Side-chain requirements of a minibinder for a thioredoxin family protein

The target was a thioredoxin family protein from Cytophagaceae, possibly a single domain of a longer chain. The site comprised its Trp-Cys-Gly-Pro-Cys motif, the helix running on from that motif, and several neighbouring loops.

Target sequence: MKKLLSILFLALLTLPAFAEGDGVNFFEGSFRQALAKAKKEKKMVMLDAYTSWCGPCKVLKNKVFPNKELGAYINEHFVSIGVDMEAGEGPALANMYPVEGYPTILFLDASGKIKKKVLGLPQGGAKELLGVAKNIK

The starting design was a helical minibinder of 80 residues: SRLRVYRQFELLLRYYPQMDYEEFRREMREQIREFRRRYPNDRRIQRALREFERILRRNEENGQPIRDAFRRLAYKYLLQ

The predicted pose of the binder on its target:
């Protein structure tokens, strides 16, 4: 009886967390903390460089990042962080990572080196962005 | 700055076919308002923004295609 309850409890603890989240999970913290987390977890960083007034930025957040297949891959391989490039630490990051417009998605290694830059939304939406992320070496 | 304004409108127009029209109009108006505040002394930017507003109003009334019109005016006032 007690061992059966222990096995059931352990099995319950091993249930995948896939059912609790859809799409890309965004780290709640500073960019420096995102880099540190990525280094600790042996992941890269996906930086969503946006502004509060940017229409295509809203499309990215509402129609691309919620995609389940994209989220599953990105969350496994990247620490994702969104930064308003005109607020908080954003202006300092905009000097470090100059961009031509918004949104810009920057795929970085854990040291902050740019591995890939995507200006705007990919025309193929989440599927195209997923392909971009999978081809980063 | 004119290249940046051009680029930002081009990015928004790229997604127009994937937006509800009311969403597109709202986002275009917000972006026009923002750049009007940012570049009050740039006559070419200001003229482009007025023409963009006119296109939005005309499309609402007549249903005319707007993407090519925005691109033509953006090129005329922001890149030339």
């Amino acid at each position: 009886m007690k061992k059966l309850l222990s096995i059931l409890f352990l099995a319950l603890l091993t249930l995948p967390a896939f059912a609790e989240g859809d799409g890309v999970n965004f780290f709640e913290g500073s960019f420096r903390q995102a880099l540190a987390k990525a280094k600790k977890e042996k992941k890269m960083v996906m930086l969503d460089a946006y502004t509060s007034w940017c229409g295509p930025c809203k499309v990215l957040k509402n129609k691309v990042f919620p995609n389940k297949e994209l989220g599953a891959y990105i969350n496994e391989h990247f620490v994702s962080i969104g930064v308003d490039m005109e607020a908080g630490e954003g202006p300092a990051l905009a000097n470090m990572y100059p961009v031509e417009g918004y949104p810009t998605i920057l795929f970085l290694d854990a040291s902050g080196k740019i591995k890939k830059k995507v200006l705007g939304l990919p025309q193929g939406g989440a599927k195209e962005l997923l392909g971009v992320a999978k081809n980063i070496k | 700055s004119r290249l940046r304004v051009y680029r930002q409108f081009e990015l928004l127009l790229r997604y127009y076919p994937q937006m509800d029209y009311e969403e597109f109009r709202r986002e275009m108006r917000e972006q026009i308002r923002e750049f009007r505040r940012r570049y009050p002394n740039d006559r070419r930017i200001q003229r482009a923004l007025r023409e963009f507003e006119r296109i939005l109003r005309r499309n609402e009334e007549n249903g005319q295609p707007i993407r090519d019109a925005f691109r033509r005016l953006a090129y005329k006032y922001l890149l030339q």

No laboratory measurements were made, and every structure and outcome described here was a computed prediction. Each trial made one substitution in the incumbent, meaning the best binder found up to that point.

The first trial changed tyrosine 15 to lysine, and predicted affinity fell sharply. In the binder's first helix, Tyr15 had rested against target Leu121 and hydrogen-bonded to its backbone. A flexible, charged lysine was probably a poor replacement for an aromatic ring on this nonpolar surface, although the variant could not be placed reliably enough to read its contacts. The starting design was retained.

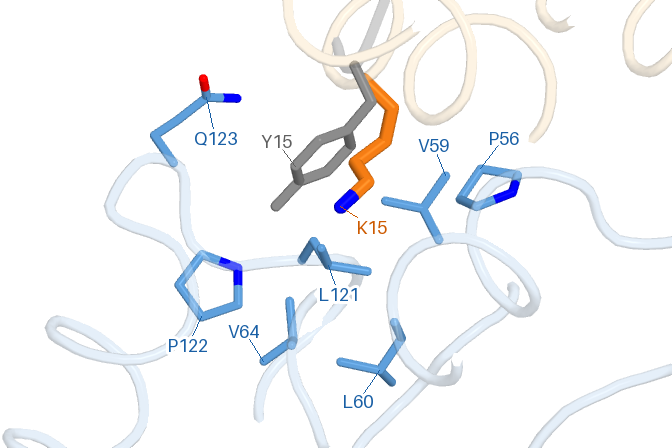
Tyrosine 15 to lysine, overlaid on the earlier pose, with the old side chain in gray, the new one in orange, and target residues including Val59, Val64 and Leu121 in blue. Here and below, any dashes link polar atoms that lie close in one sampled model; the discussion ignores those that don't recur across predictions.

What changing arginine 4 to glutamate did in the second trial was, in essence, to leave predicted binding as it was. Arg4, early in the first helix, had only grazed target Val99, Glu100 and Tyr102, and the glutamate found no lasting partner. The charge reversal apparently cost little and gained little, and it was not adopted.

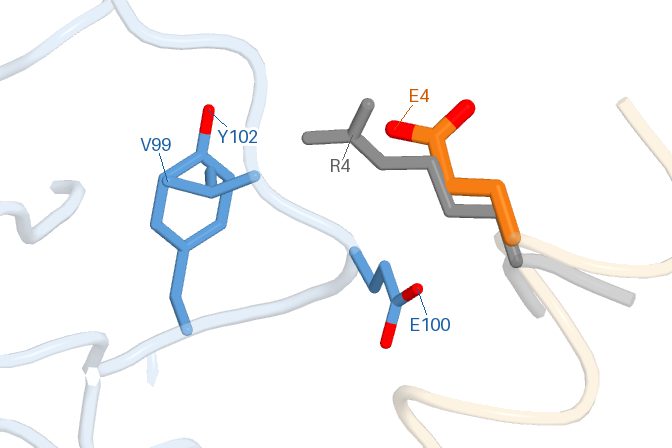
Arginine 4 to glutamate, with target Val99, Glu100 and Tyr102.

In the third trial, changing glutamate 27 to tyrosine boosted modelled binding. Glu27, in the second helix, had lain against target Gly55 and Lys58, forming a salt bridge with the latter. Tyrosine gave up the bridge but kept both neighbours and reached target Val59, suggesting that covering this helix with a ring was worth more than an exposed charge pair. Binder Arg4 also gained a hydrogen bond to the backbone of target Val99. This variant became the incumbent.

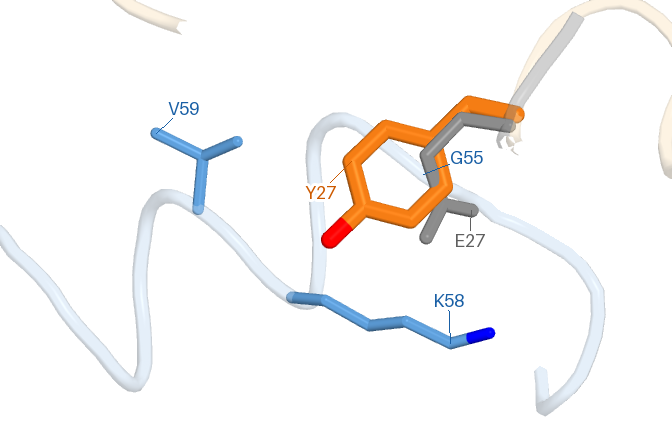
Glutamate 27 to tyrosine, with target Gly55, Lys58 and Val59.

The fourth trial repeated tyrosine 15 to lysine in the new incumbent, after which computed binding deteriorated severely. Here the tyrosine had stretched along the target loop from Gly120 to Gln123, still bonded to the Leu121 backbone. Once more the lysine variant had no dependable placement, which supported reading Tyr15 as an anchor. The tyrosine stayed.

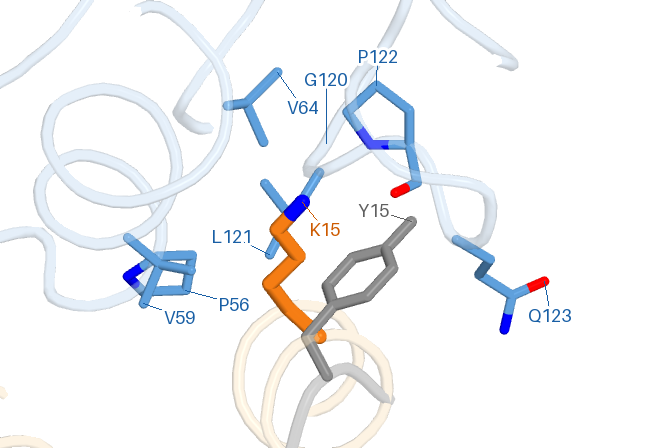
Tyrosine 15 to lysine, overlaid on the earlier pose, with target residues including Gly120, Leu121, Pro122 and Gln123.

The fifth trial changed glutamine 31 to tryptophan, giving a variant expected to bind more weakly than the incumbent. Gln31, in the second helix, had brushed target Trp53. The larger indole made no persistent contact with the target, and the bond from binder Arg4 to target Val99 disappeared. The ring may have been too bulky to settle there, and it was discarded.

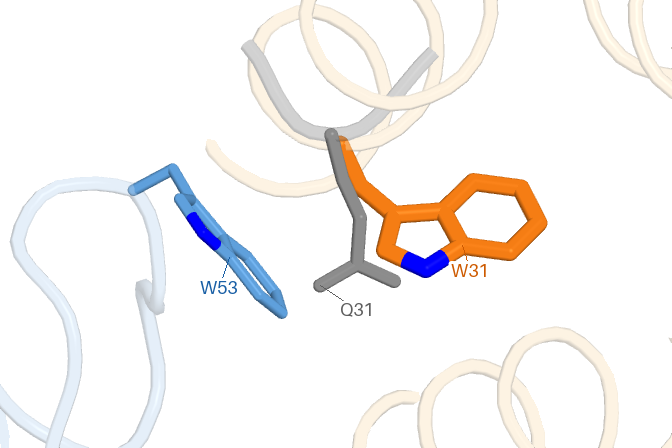
Glutamine 31 to tryptophan, beside target Trp53.

In the sixth trial, leucine 11 to asparagine, predicted affinity went down. Leu11, in the first helix, had packed against target Leu119, whereas asparagine only skimmed target Pro56, Tyr102, Gly120 and Leu121. The short amide seemed to surrender nonpolar packing without securing a hydrogen bond in return, and the incumbent stood.

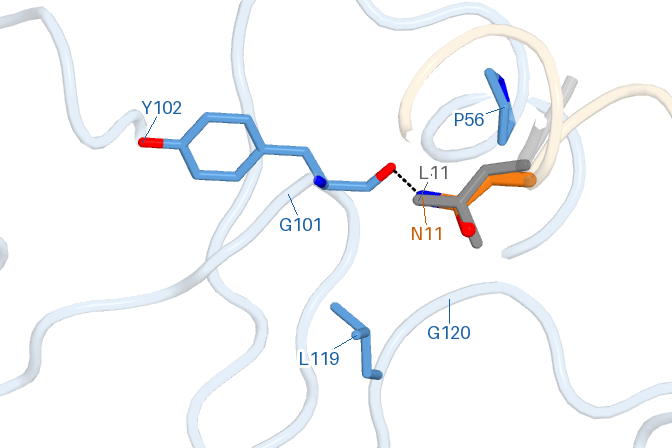
Leucine 11 to asparagine, with target Pro56, Gly101, Tyr102, Leu119 and Gly120.

The effect of glutamine 31 to valine, in the seventh trial, was essentially to leave modelled binding unchanged. Valine sat against target Trp53 more fully than glutamine had. A small nonpolar group thus appeared to be tolerated where tryptophan was not, but the closer contact brought no evident advantage and valine was not carried forward.

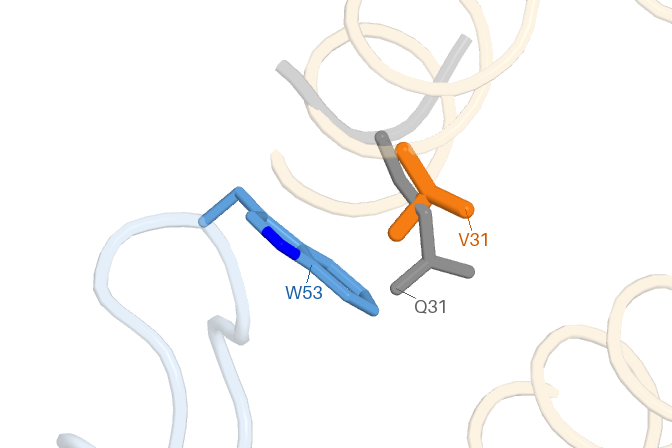
Glutamine 31 to valine, beside target Trp53.

In the eighth trial, changing leucine 12 to glutamate reduced predicted binding. Both side chains reached from the first helix to target Pro56, so the likely penalty was that of stripping water from a carboxylate to set it against a nonpolar ring. Elsewhere, binder Gln31 gained contact with target Trp53, while binder Arg4 lost its backbone bond. Leucine was kept.

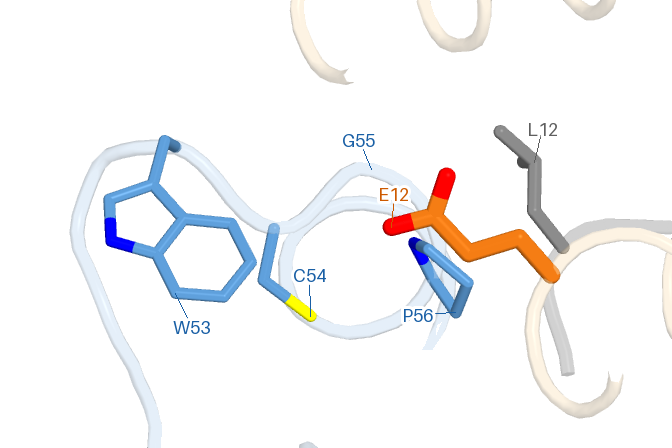
Leucine 12 to glutamate, with target Trp53, Cys54, Gly55 and Pro56.

After the ninth trial changed arginine 7 to serine, computed binding deteriorated. Arg7, in the first helix, had lain against target Glu100, and serine was presumably too short to reach. Binder Gln31 gained a hydrogen bond to the backbone of target Gly55, and binder Glu34 no longer sat near the like charge of target Glu86, but the Arg4 bond was lost again. The substitution was rejected.

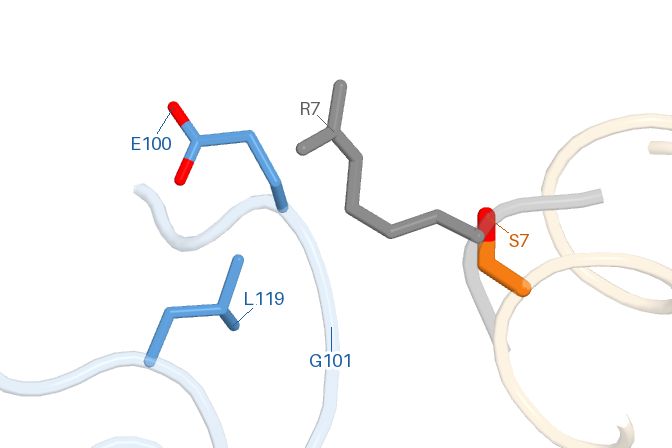
Arginine 7 to serine, with target Glu100, Gly101 and Leu119.

The tenth trial changed methionine 19 to tryptophan, and this variant was expected to hold the target less tightly than the incumbent. Met19, in the loop between the binder's first two helices, had made only glancing contact with target Val59 and Lys63. Tryptophan packed against target Pro56 and Val59, while the Arg4 bond lapsed. The local contacts did not explain the decline, and methionine remained.

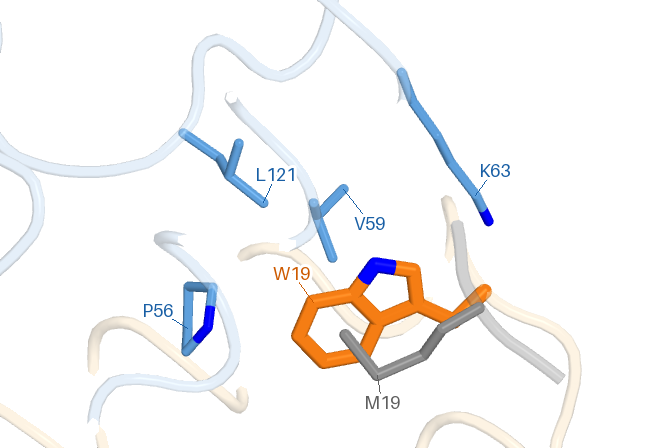
Methionine 19 to tryptophan, with target Pro56, Val59, Lys63 and Leu121.

For tyrosine 27 to leucine, the eleventh trial, predicted affinity dropped. Leucine kept contact with target Gly55 but not with Lys58 or Val59, and the Arg4 bond was absent here too. Nonpolar character alone therefore seemed insufficient without the reach and breadth of the ring, and Tyr27 was retained.

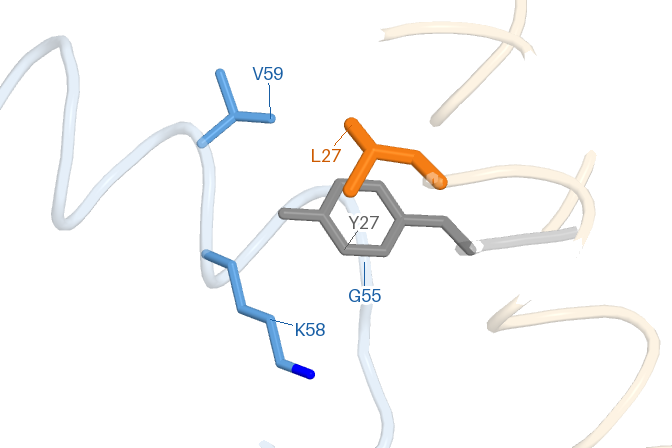
Tyrosine 27 to leucine, with target Gly55, Lys58 and Val59.

The twelfth trial returned to arginine 4 to glutamate, and what it did this time was to boost predicted binding greatly. Binder position 4 exchanged its bond to target Val99 for packing against target Trp53, and the wider interface shifted. Binder Gln8 met target Pro56, binder Glu23 settled against target Lys63, and binder Tyr27 left target Gly55 and hydrogen-bonded to target Asn62. The like charges of binder Glu34 and target Glu86 also separated. This variant became the incumbent.

The background differed from that of the second trial only at position 27, so the benefit appeared to depend on Tyr27, perhaps because the ring supported the adjusted pose. The result also cautioned against blaming earlier declines on the lost Arg4 bond, which was dispensable here.

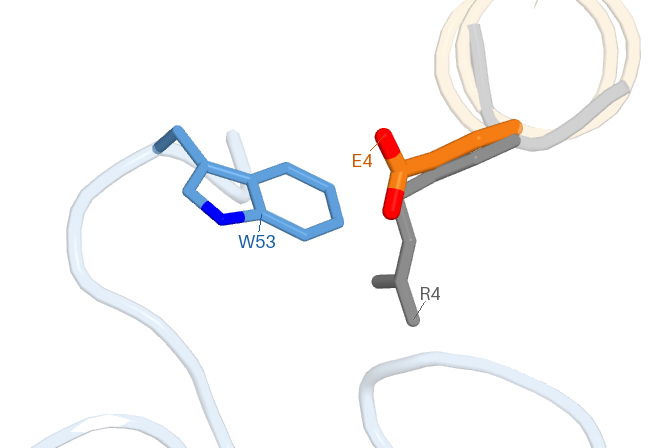
Arginine 4 to glutamate, beside target Trp53, with the old binder overlaid on the new pose.

In the thirteenth trial, changing arginine 38 to glutamate did not appreciably alter modelled binding. Arg38, in the second helix, had touched target Trp53 and formed a salt bridge with target Glu86. Glutamate preserved only the tryptophan contact, which implied that the bridge contributed little. The incumbent was unchanged.

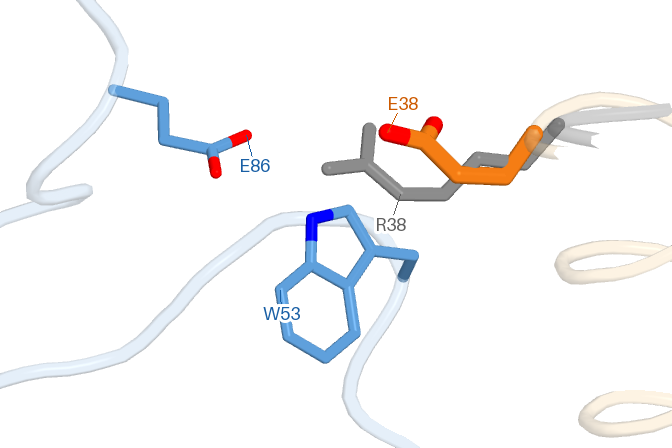
Arginine 38 to glutamate, with target Trp53 and Glu86.

After the fourteenth trial changed leucine 11 to glutamine, predicted binding improved. In this incumbent, Leu11 had rested on target Pro56 and Gly120. Glutamine kept the proline contact and hydrogen-bonded to the backbone of target Tyr102 and Leu121, while binder Tyr15 gained packing against target Lys63, Val64 and Gln123. Being one methylene longer than asparagine, glutamine plausibly reached backbone groups that the shorter amide could not, although asparagine had been tried in a different background. The substitution was carried forward.

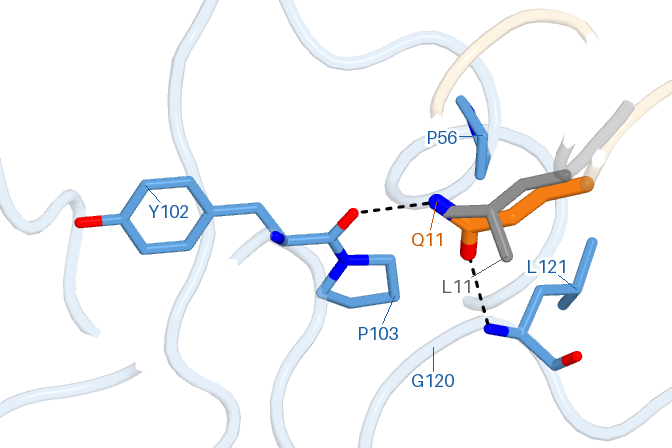
Leucine 11 to glutamine, with target Pro56, Tyr102, Pro103, Gly120 and Leu121.

The fifteenth trial changed glutamate 60 to lysine, giving a variant expected to bind about as tightly as the incumbent. This position lay in the binder's third helix, where neither side chain engaged the target, which probably accounted for the indifference to charge. Binder Met19 gained contact with target Val59 to no clear effect, and the substitution was not kept.

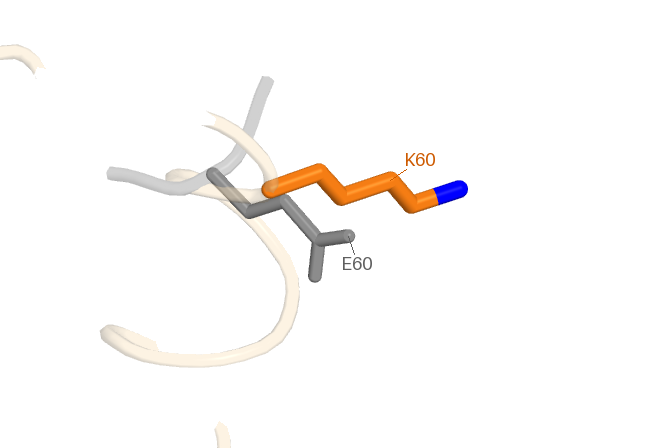
Glutamate 60 to lysine, with no target residue near enough to be drawn.

In the sixteenth trial, glutamine 8 to lysine, predicted affinity fell steeply. Gln8, in the first helix, had fitted against target Trp53 and Pro56 while hydrogen-bonding to the backbone of target Tyr102. No trustworthy pose emerged for the variant, but a longer, charged side chain that cannot accept a hydrogen bond was probably ill suited to so close a fit. Glutamine was retained.

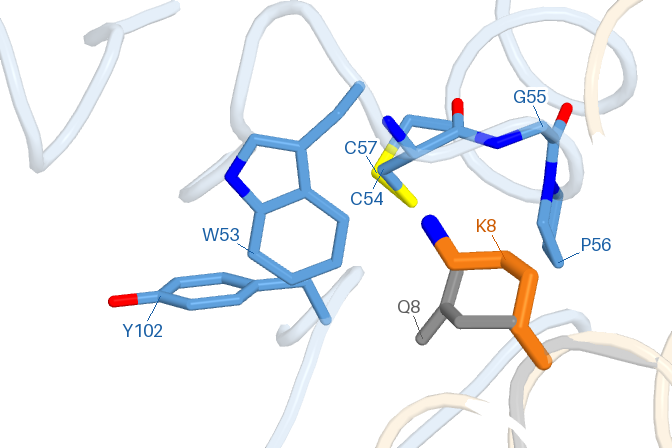
Glutamine 8 to lysine, overlaid on the earlier pose, with target residues including Trp53, Pro56 and Tyr102.

The best design overall combined glutamate 27 to tyrosine, arginine 4 to glutamate and leucine 11 to glutamine. Its interface was modelled with confidence, and it was predicted to bind far better than the starting design.

Final sequence: SRLEVYRQFEQLLRYYPQMDYEEFRRYMREQIREFRRRYPNDRRIQRALREFERILRRNEENGQPIRDAFRRLAYKYLLQ

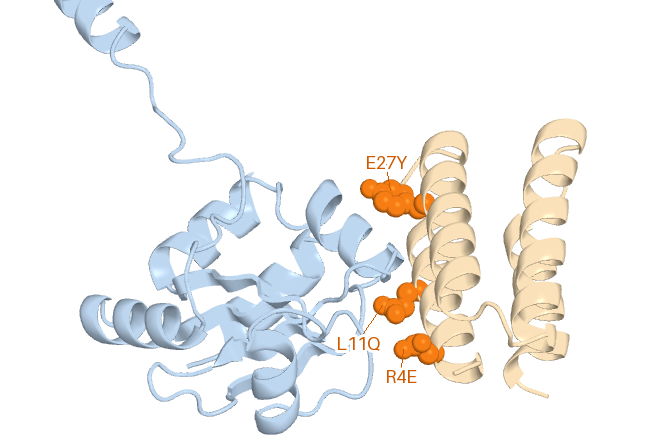
The whole final complex, with the target in pale blue, the binder in pale orange, and side chains that differ from the start as orange spheres.

Taken together, the predictions favored a binder whose first helix combined close packing with hydrogen bonds to the target's backbone. Its core was Gln8 and Gln11, neutral amides reaching the target's loops, with nonpolar Leu12 on target Pro56 and aromatic Tyr15 spanning target Val59, Val64 and Leu121. On the second helix they favored tyrosine at position 27, against target Lys58, Val59 and Asn62. With that ring present, they also favored glutamate at binder position 4, which joined binder Glu34, Phe35 and Arg38 around target Trp53.

The predictions weighed most heavily against lysine at binder positions 8 and 15. In the backgrounds tested, they also disfavored glutamate at 12, the smaller serine, asparagine and leucine at 7, 11 and 27 respectively, and bulky tryptophan at 19 or 31. Charge reversal at 38 or 60 mattered little, and the computed gains seemed to owe more to fit and backbone hydrogen bonding than to salt bridges.